Designing an antibody against a 4Fe-4S binding protein

The target is a 4Fe-4S binding protein from the Terrabacteria group, or possibly one domain of it. Its site combines short helical stretches with surrounding loops.

Target sequence: MSASISDACITCGACVWECPNGAIVPGDPRPVVTAGRCTECYGFFGESQCVVVCPANAIDIALEPVEELAHRFSGLYPGRAPQDTWIWRRTAPAEPG

Starting antibody Fv: VH: QVQLVQSGAEVKKPGASVKVSCKASGYTFISIAINWVRQAPGQGLEWIGVIRTHSGLPWLDQKFKDRVTITVDKSTSTAYMELSSLRSEDTAVYYCARGSWDYPAFAYWGQGTLVTVSS VL: EIVLTQSPATLSLSPGERATLSCRASESIDDDPGVELNWFQQKPGQPPKLLIHATSTLASGVPSRFSGSGSGTDFTLTISSLEPEDFAVYFCQQTDPNSSTFGGGTKVEIK

Computed backbone of the complex, before any changes:
């Protein structure tokens, strides 16, 4: 699983609604990540939007290989191309310079 | 209290474009997605797309991907839907809607905006 | 893409009768916790009103005569005893974070 949500979470719901994959659903005591749906925003953004929007900084990303994330994207959205707005994670190789 | 207030009715000619606004108020965080739905007279509901209000990330039904643009202005808490190359079959009431903070079902709807396309 | 098929298209009933409305999904929706099956009521000139979300959970302020059930591909909205204000069109909806689909609707009308 790429993302995890710690007990610093204040249950504001922002990560649920900003996730482009629907990988984060409401839960008790805090939102729960559905591992099969998280691409770390591959195909949408260069960085995980749940981390960007979390006011409590409660979300950590355990990075996965891009090849695995691309495969997962293709499985979630058959026939759809990744959006051109994605490029790299914050820690991606220095390909763009 | 949560409110979604849409712009007023529009009359357009075929080939023109229309831009409908949806101003949100009554809730304190900016990150609940706004959906757009339309309903032709006497017909069912048709989902157009969604936009994530913090990131501005839209996702459209494939039927609309070439003619619809969905945007947000975070400073005014307003979502917009623009439909181009209008045809007579685009005559419909256009709604904005959002889920609850804790479930995706569309609990809140705007009042609707009638768009009439006629020659 | 999930297609929702509602049946019947029209129910002609009298006040006090039980209404049973069906919604069938082209694919099972049980396997994804981010996907919900919802029910809406719509009266002429009004936006849809949420009745039930997540198959069976009543929305705030909805009378207990409304209930929802189902799983997999088959879902049901039940109105245990029709009131005059219940004669309306009912839509089922499947929604996930990047799509939403509505059924074609069932009109409940006075016999």
């Amino acid at each position: 699983m790429s993302a995890s949500i710690s007990d610093a979470c204040i249950t504001c719901g922002a990560c649920v609604w900003e996730c482009p994959n629907g990988a984060i659903v409401p839960g008790d005591p805090r939102p729960v990540v559905t591992a099969g749906r998280c691409t770390e925003c591959y195909g949408f953004f260069g960085e995980s939007q749940c981390v960007v929007v979390c006011p409590a900084n409660a979300i950590d990303i355990a990075l996965e290989p891009v090849e695995e994330l691309a495969h997962r994207f293709s499985g979630l959205y058959p026939g759809r191309a990744p959006q051109d707005t994605w490029i790299w994670r914050r820690t991606a190789p220095a390909e763009p310079g | 209290q949560v409110q979604l207030v849409q712009s007023g009715a529009e009359v357009k000619k075929p080939g023109a474009s229309v831009k409908v606004s949806c101003k949100a108020s009554g809730y304190t965080f900016i990150s609940i997605a706004i959906n757009w739905v339309r309903q032709a007279p006497g017909q069912g509901l048709e989902w157009i797309g969604v936009i994530r209000t913090h990131s501005g990330l839209p996702w459209l039904d494939q039927k609309f991907k070439d003619r619809v643009t969905i945007t947000v202005d975070k400073s005014t808490s307003t979502a917009y839907m623009e439909l181009s190359s209008l045809r007579s079959e685009d005559t419909a009431v256009y709604y904005c809607a959002r889920g609850s903070w804790d479930y995706p079902a569309f609990a809140y709807w705007g009042q609707g905006t009638l768009v009439t396309v006629s020659s | 893409e999930i297609v929702l098929t509602q049946s019947p298209a029209t129910l002609s009933l009298s006040p006090g009768e039980r209404a049973t409305l069906s919604c069938r999904a082209s694919e099972s929706i049980d396997d994804d916790p981010g996907v919900e099956l919802n029910w809406f009521q719509q009266k002429p000139g009004q936006p849809p009103k949420l009745l039930i979300h997540a198959t069976s959970t009543l929305a705030s302020g909805v009378p207990s005569r409304f209930s929802g059930s189902g799983s997999g591909t088959d879902f049901t909205l039940t109105i245990s005893s029709l009131e005059p204000e219940d004669f309306a069109v009912y839509f089922c909806q499947q929604t996930d974070p990047n799509s939403s689909t509505f059924g074609g609707g069932t009109k409940v009308e006075i016999k």

All structures and outcomes here come from computation, not measurement. Numbering runs sequentially along each chain. Antibody residues are labelled heavy or light, and all others belong to the target. Each round is compared with the reference, the best design so far.

1. What happens with light P33D, at a CDR-L1 proline that grazes the target's Val25 and Thr34? Result: The substitution is predicted to be deleterious. The complex cannot be modelled reliably, so contacts offer no explanation.

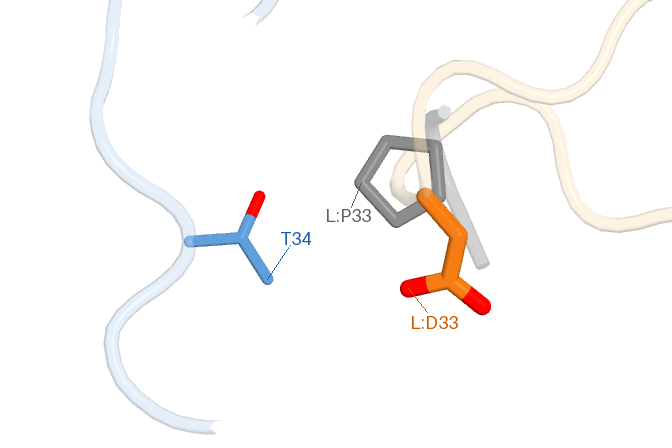
Light P33D near target Thr34, with the old side chain gray, the new one orange and the target blue. These views use one predicted model apiece and draw its polar contacts as dashes; a bond that most other predictions lack is treated as absent in the text.

2. How do the larger side chains of heavy S55W, L57Y and S100F and light G34V fare? Heavy Ser55 hydrogen-bonds to Glu18 and touches Phe45, while heavy Leu57 rests against Pro20, Phe44 and Phe45. Heavy Ser100 bonds to Trp17 through its backbone, and light Gly34 skims Val25. Result: The set ranks worse. No dependable binding geometry emerges. Crowding or the loss of the serine hydroxyl at heavy 55 could be responsible.

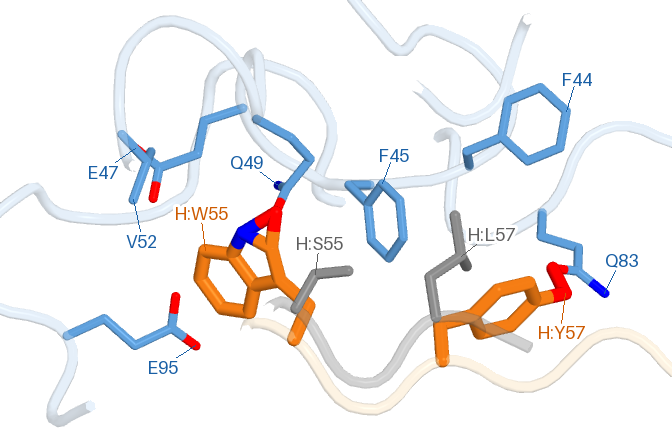
Heavy S55W and L57Y, with target residues including Phe44, Phe45 and Val52.

3. What does light E36Y do, given that the glutamate has no consistent target contact? Result: It is predicted to be neutral, and the reference stays. The tyrosine only brushes Val25 and Pro26. Heavy Pro104 gains contact with Trp17 and Pro26 while heavy Gln62 lets go of Arg80, so gains and losses may cancel.

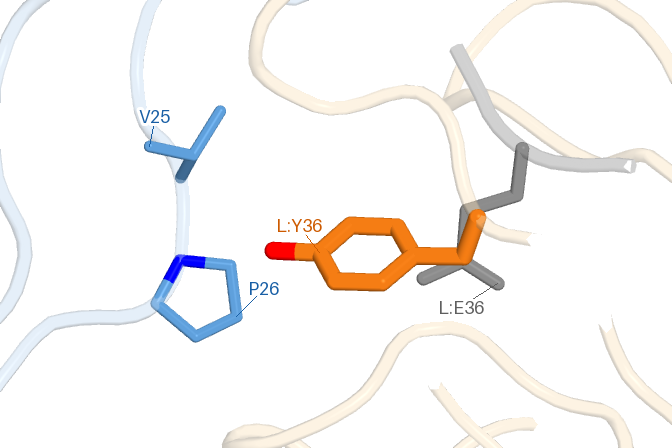
Light E36Y beside target Val25 and Pro26.

4. What about heavy W101V with light N98H? The tryptophan lightly touches Thr11 and Trp17, and the asparagine hydrogen-bonds to Tyr77 and the Pro20 backbone. Result: The pair is predicted to be damaging. The antibody's placement becomes uncertain. Histidine may be unable to reproduce the asparagine's bonds, although either substitution could be the cause.

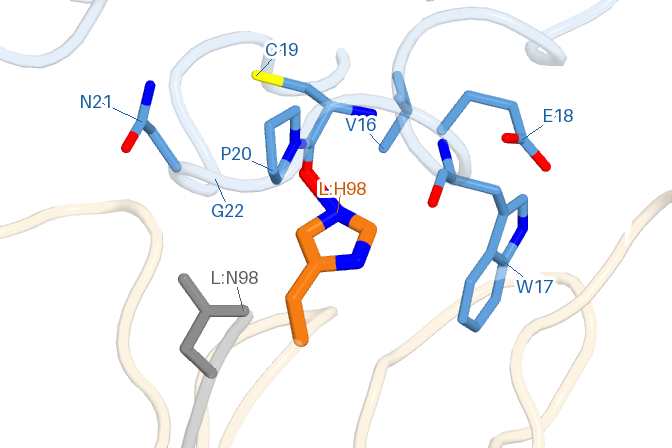
Light N98H and the target stretch from Val16 to Gly22.

5. What follows from heavy H54Y and P104L with light G34Y? Heavy His54 lies against Glu18 and Val53, its backbone bonded to Glu18. Heavy Pro104 just reaches Trp17, as light Gly34 does Val25. Result: The trio ranks better and becomes the reference. Heavy Tyr54 adds Val52, and heavy Leu104 settles against Trp17 and Pro26. Light Tyr34 covers Gly22, Ala23, Val25, Thr34 and Arg37, hydrogen-bonding to Thr34. Broader coverage of mostly nonpolar surface probably outweighs the loss of bonds from heavy Leu60 and Gln62 to Arg80, though the credit cannot be divided.

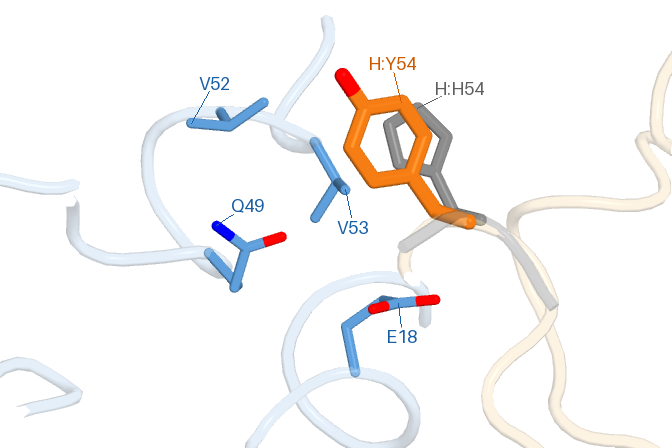
Heavy H54Y with target Glu18, Gln49, Val52 and Val53.

6. How does light P97I fare, where the CDR-L3 proline sits against Gly22? Result: This substitution is predicted to be beneficial and is carried forward. Isoleucine keeps Gly22 and also reaches Val16 and Trp17, suggesting that its branched hydrocarbon fills this greasy patch more fully. Nearby, heavy Arg52 gains a bond to the Pro20 backbone, while heavy Leu57 loses Phe44.

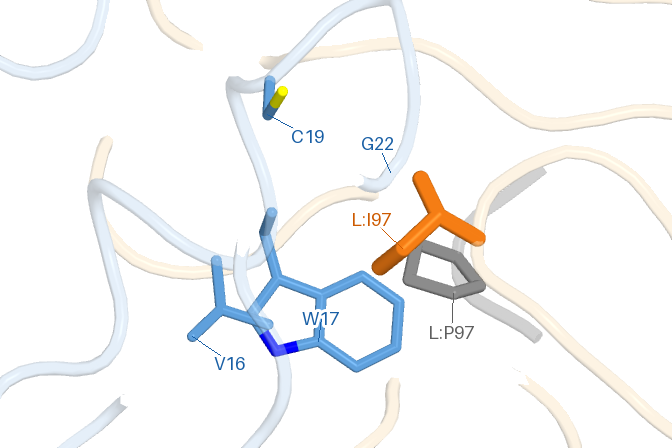
Light P97I with target Val16, Trp17, Cys19 and Gly22.

7. What is the effect of heavy Y54S and S100D? The tyrosine covers Glu18, Val52 and Val53, and the serine's backbone bonds to Trp17. Result: The design ranks far worse. Both positions keep their backbone bonds, but heavy Ser54 reaches neither valine. Heavy Arg52 loses its Pro20 bond, and light Asp96 its salt bridge to Arg37. Uncovering the valines and placing a charge beside Trp17 are both plausible costs.

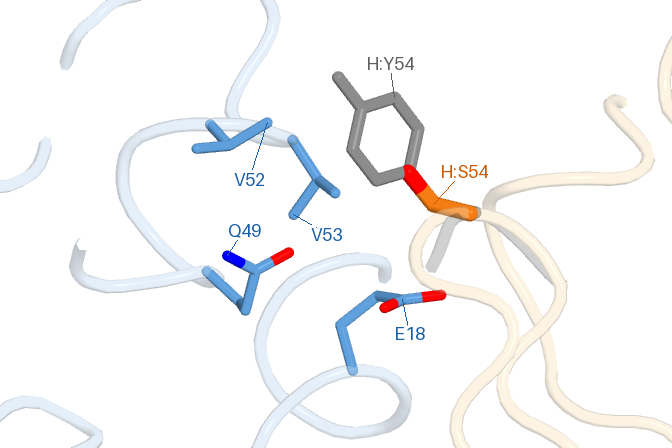
Heavy Y54S with target Glu18, Gln49, Val52 and Val53.

8. And heavy A33S with R52I? The alanine touches Trp17, while the arginine lies along Glu18 and hydrogen-bonds to the backbone of Cys19 and Pro20. Result: The pair is predicted to be severely damaging. No trustworthy complex is obtained. Isoleucine's side chain cannot donate hydrogen bonds, a likely reason, though a polar serine against Trp17 may contribute.

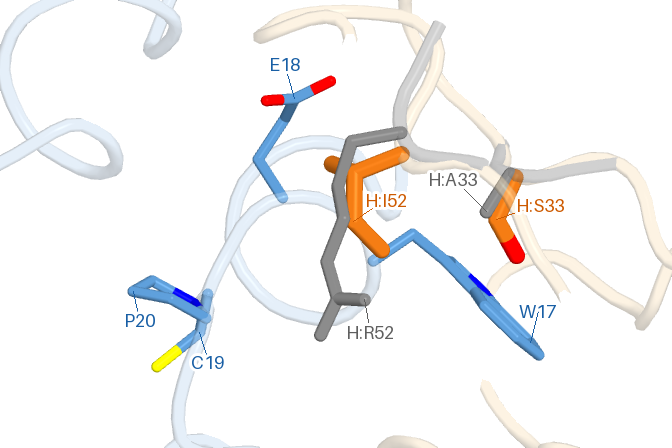
Heavy R52I and A33S, overlaid on the earlier design's pose, with target Trp17 through Pro20.

9. Where do heavy S31D, I32S, Y54E and D102M lead? Heavy Ser31 pairs backbones with Ala14, heavy Ile32 leans on Trp17, heavy Tyr54 spans Glu18 and both valines, and heavy Asp102 grazes Pro26. Result: The variant ranks far worse. Heavy Asp31 trades Ala14 for Cys12, heavy Glu54 misses Val52, and heavy Ser100 loses its Trp17 bond. The new serine and methionine keep their predecessors' partners. Repulsion between heavy Glu54 and the target's Glu18 may be part of the cost.

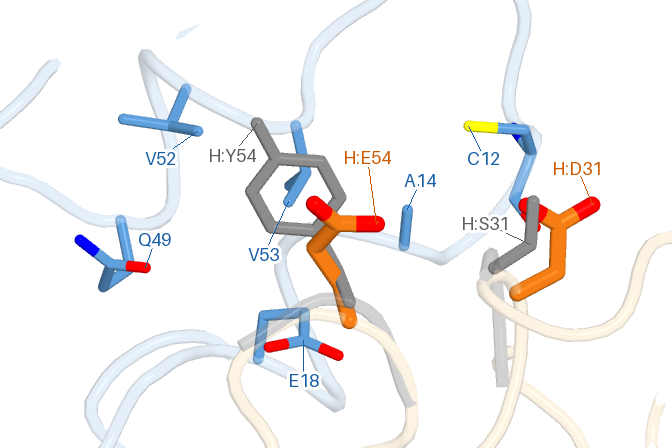
Heavy Y54E and S31D, with target residues including Cys12, Ala14, Glu18 and Val53.

10. What if heavy S31Y accompanies light P33D? The serine touches and backbone-bonds to Ala14, and the proline skims Val25. Result: Together they are predicted to be advantageous, and both enter the reference. Heavy Tyr31 keeps the Ala14 bond and extends to Cys12 and Pro55. Light Asp33 forms a salt bridge with Arg37, while light Tyr34 gives up Arg37 and its Thr34 bond. Since P33D alone ranks worse in round 1, either the new tyrosine carries the gain or the changed surroundings now suit aspartate.

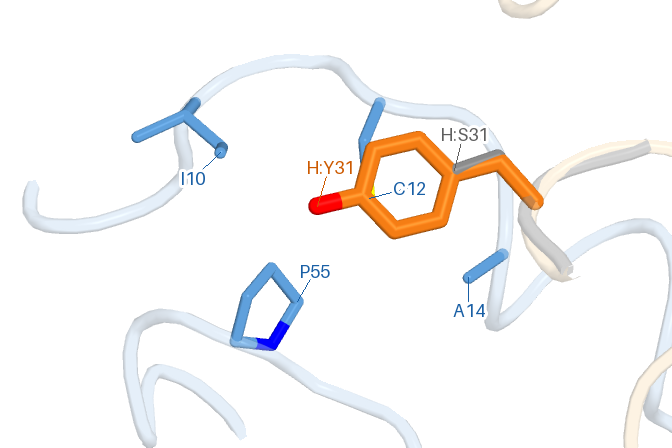
Heavy S31Y with target Ile10, Cys12, Ala14 and Pro55.

11. Does heavy I30T matter, at a residue in glancing contact with Ala14, Glu18 and Val53? Result: It is predicted to be tolerated, without gain, and is not kept. Threonine still brushes Ala14 and Glu18, so this edge position probably contributes little with either side chain.

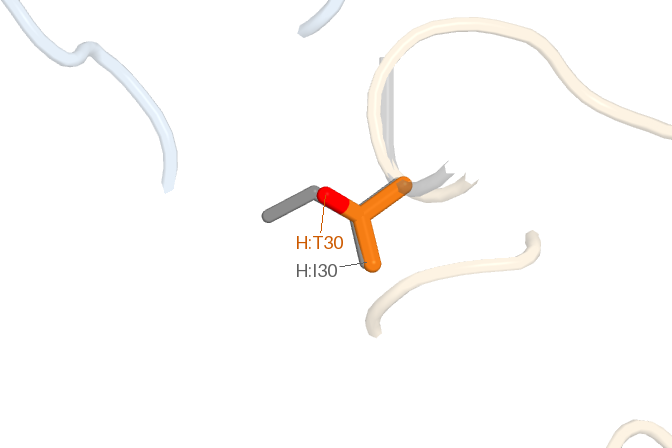
Heavy I30T, with no target residue near enough to be drawn.

12. What comes of combining heavy W101I with the reversions heavy Y54H, light Y34G and light I97P? Heavy Trp101 touches Thr11, and heavy Tyr54 covers Glu18 and both valines. Light Tyr34 meets Val25 and Pro26, and light Ile97 meets Val16, Trp17 and Gly22. Result: The combination is predicted to be deleterious. Heavy Ile101 shifts to Cys12. The histidine loses Val52, the glycine loses Pro26, and the proline exchanges Trp17 for Val25. Thinner nonpolar coverage is the likely explanation, consistent with rounds 5 and 6.

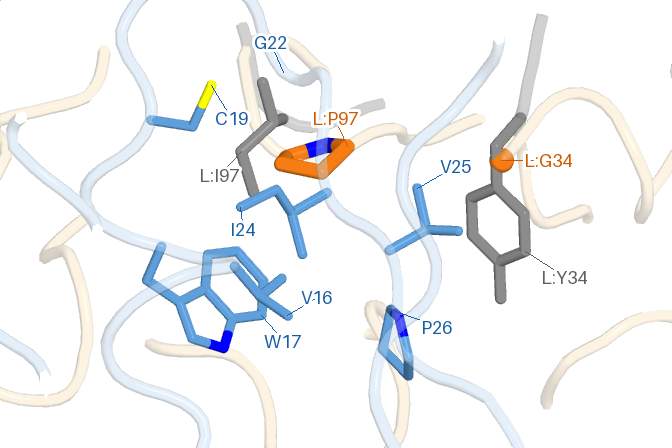
Light I97P and Y34G, with target residues including Val16, Trp17, Val25 and Pro26.

13. How do heavy T53F, W59D, S100N and D102A play out? Heavy Thr53 and Ser100 make backbone bonds to Glu18 and Trp17, respectively. Heavy Trp59 lies against Phe44, Tyr77 and Arg80, and heavy Asp102 skims Pro26. Result: This set ranks far worse. Heavy Asp59 holds no lasting contact, whereas the other substituted positions keep theirs. Heavy Tyr31 loses Cys12 and its Ala14 bond, and heavy Arg52 its Cys19 bond. Removing the broad indole from an aromatic patch is the leading suspect, though it is not tested alone.

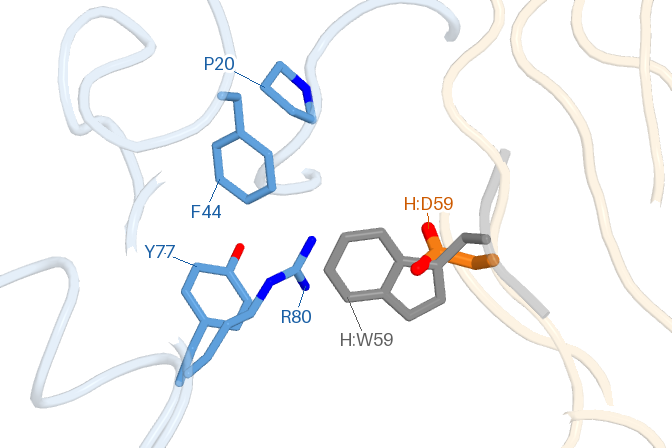
Heavy W59D with target Pro20, Phe44, Tyr77 and Arg80.

14. What does heavy W101T do by itself, replacing the ring that touches Thr11? Result: The prediction is neutral, leaving the reference unchanged. Threonine contacts Cys12 instead, and heavy Tyr31's bond to Ala14 disappears. A large ring appears unnecessary here.

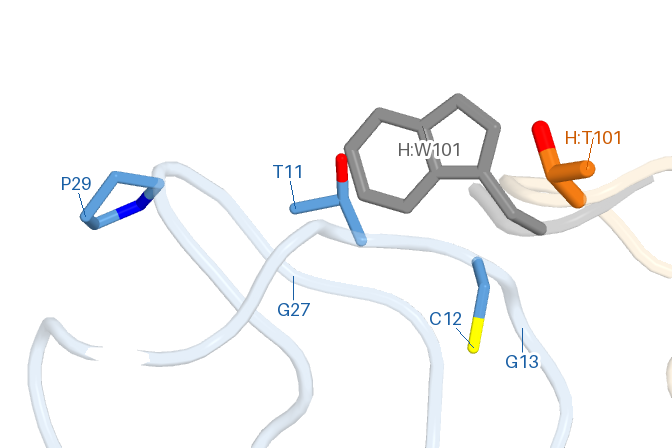
Heavy W101T, with target residues including Thr11, Cys12 and Gly13.

15. What happens when heavy S100M and W101T join light E36Y and T55A? Heavy Ser100 backbone-bonds to Trp17, heavy Trp101 touches Thr11, light Glu36 grazes Pro26, and light Thr55 has no regular partner. Result: The design ranks better and becomes the reference. Heavy Met100 keeps the backbone bond, heavy Thr101 meets Cys12, light Tyr36 rests on Val25, and light Ala55 makes no steady contact. Light Asp33 gains Val32. W101T and E36Y are each neutral alone in earlier rounds, so methionine, alanine or the combination may be responsible. The contacts do not settle which.

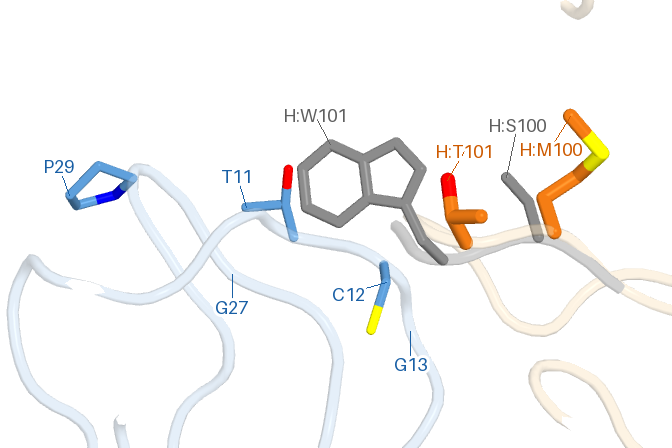
Heavy W101T and S100M, with target residues including Thr11, Cys12 and Gly13.

The round 15 design is the best overall, ranking far better than the start, with a confidently predicted interface. It carries heavy S31Y, H54Y, S100M, W101T and P104L, and light P33D, G34Y, E36Y, T55A and P97I.

Final sequence: VH: QVQLVQSGAEVKKPGASVKVSCKASGYTFIYIAINWVRQAPGQGLEWIGVIRTYSGLPWLDQKFKDRVTITVDKSTSTAYMELSSLRSEDTAVYYCARGMTDYLAFAYWGQGTLVTVSS VL: EIVLTQSPATLSLSPGERATLSCRASESIDDDDYVYLNWFQQKPGQPPKLLIHAASTLASGVPSRFSGSGSGTDFTLTISSLEPEDFAVYFCQQTDINSSTFGGGTKVEIK

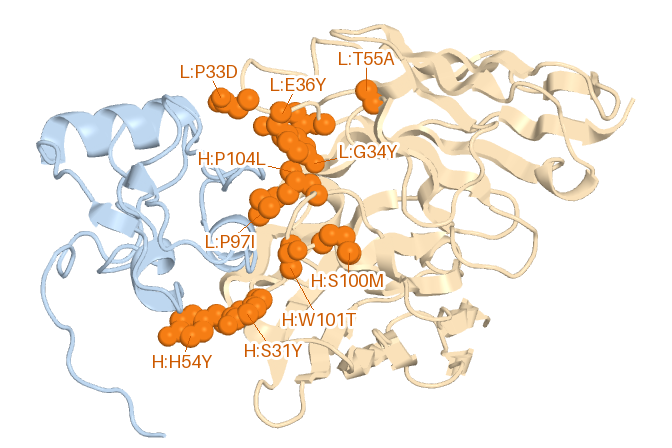
The final complex, with the target pale blue, the antibody pale orange and the changed side chains as orange spheres.

What does this target want from a binder? The predictions favor a hydrogen-bonded core in CDR-H2. Heavy Arg52 bonds to the Cys19 and Pro20 backbone, while heavy positions 53 to 55 hold Glu18. Light Asn98 adds a bond to Pro20.

Around that core, they favor nonpolar and aromatic coverage. Light Ile97, the only gain isolated by a single substitution, joins heavy Ile32, Ala33 and Leu104 around Trp17. Tyrosines suit heavy 54 over Val52 and Val53, heavy 31 over Cys12 and Ala14, and light 34 over Val25 and Pro26. Heavy Trp59 covers Phe44, Tyr77 and Arg80. Heavy 30 and 101 each tolerate threonine.

The modelled cautions come mostly from grouped substitutions. Avoid small or acidic residues at heavy 54, aspartate at heavy 59, bulky rings at heavy 55 and 57, and removing the hydrogen-bond donors of heavy Arg52 or light Asn98.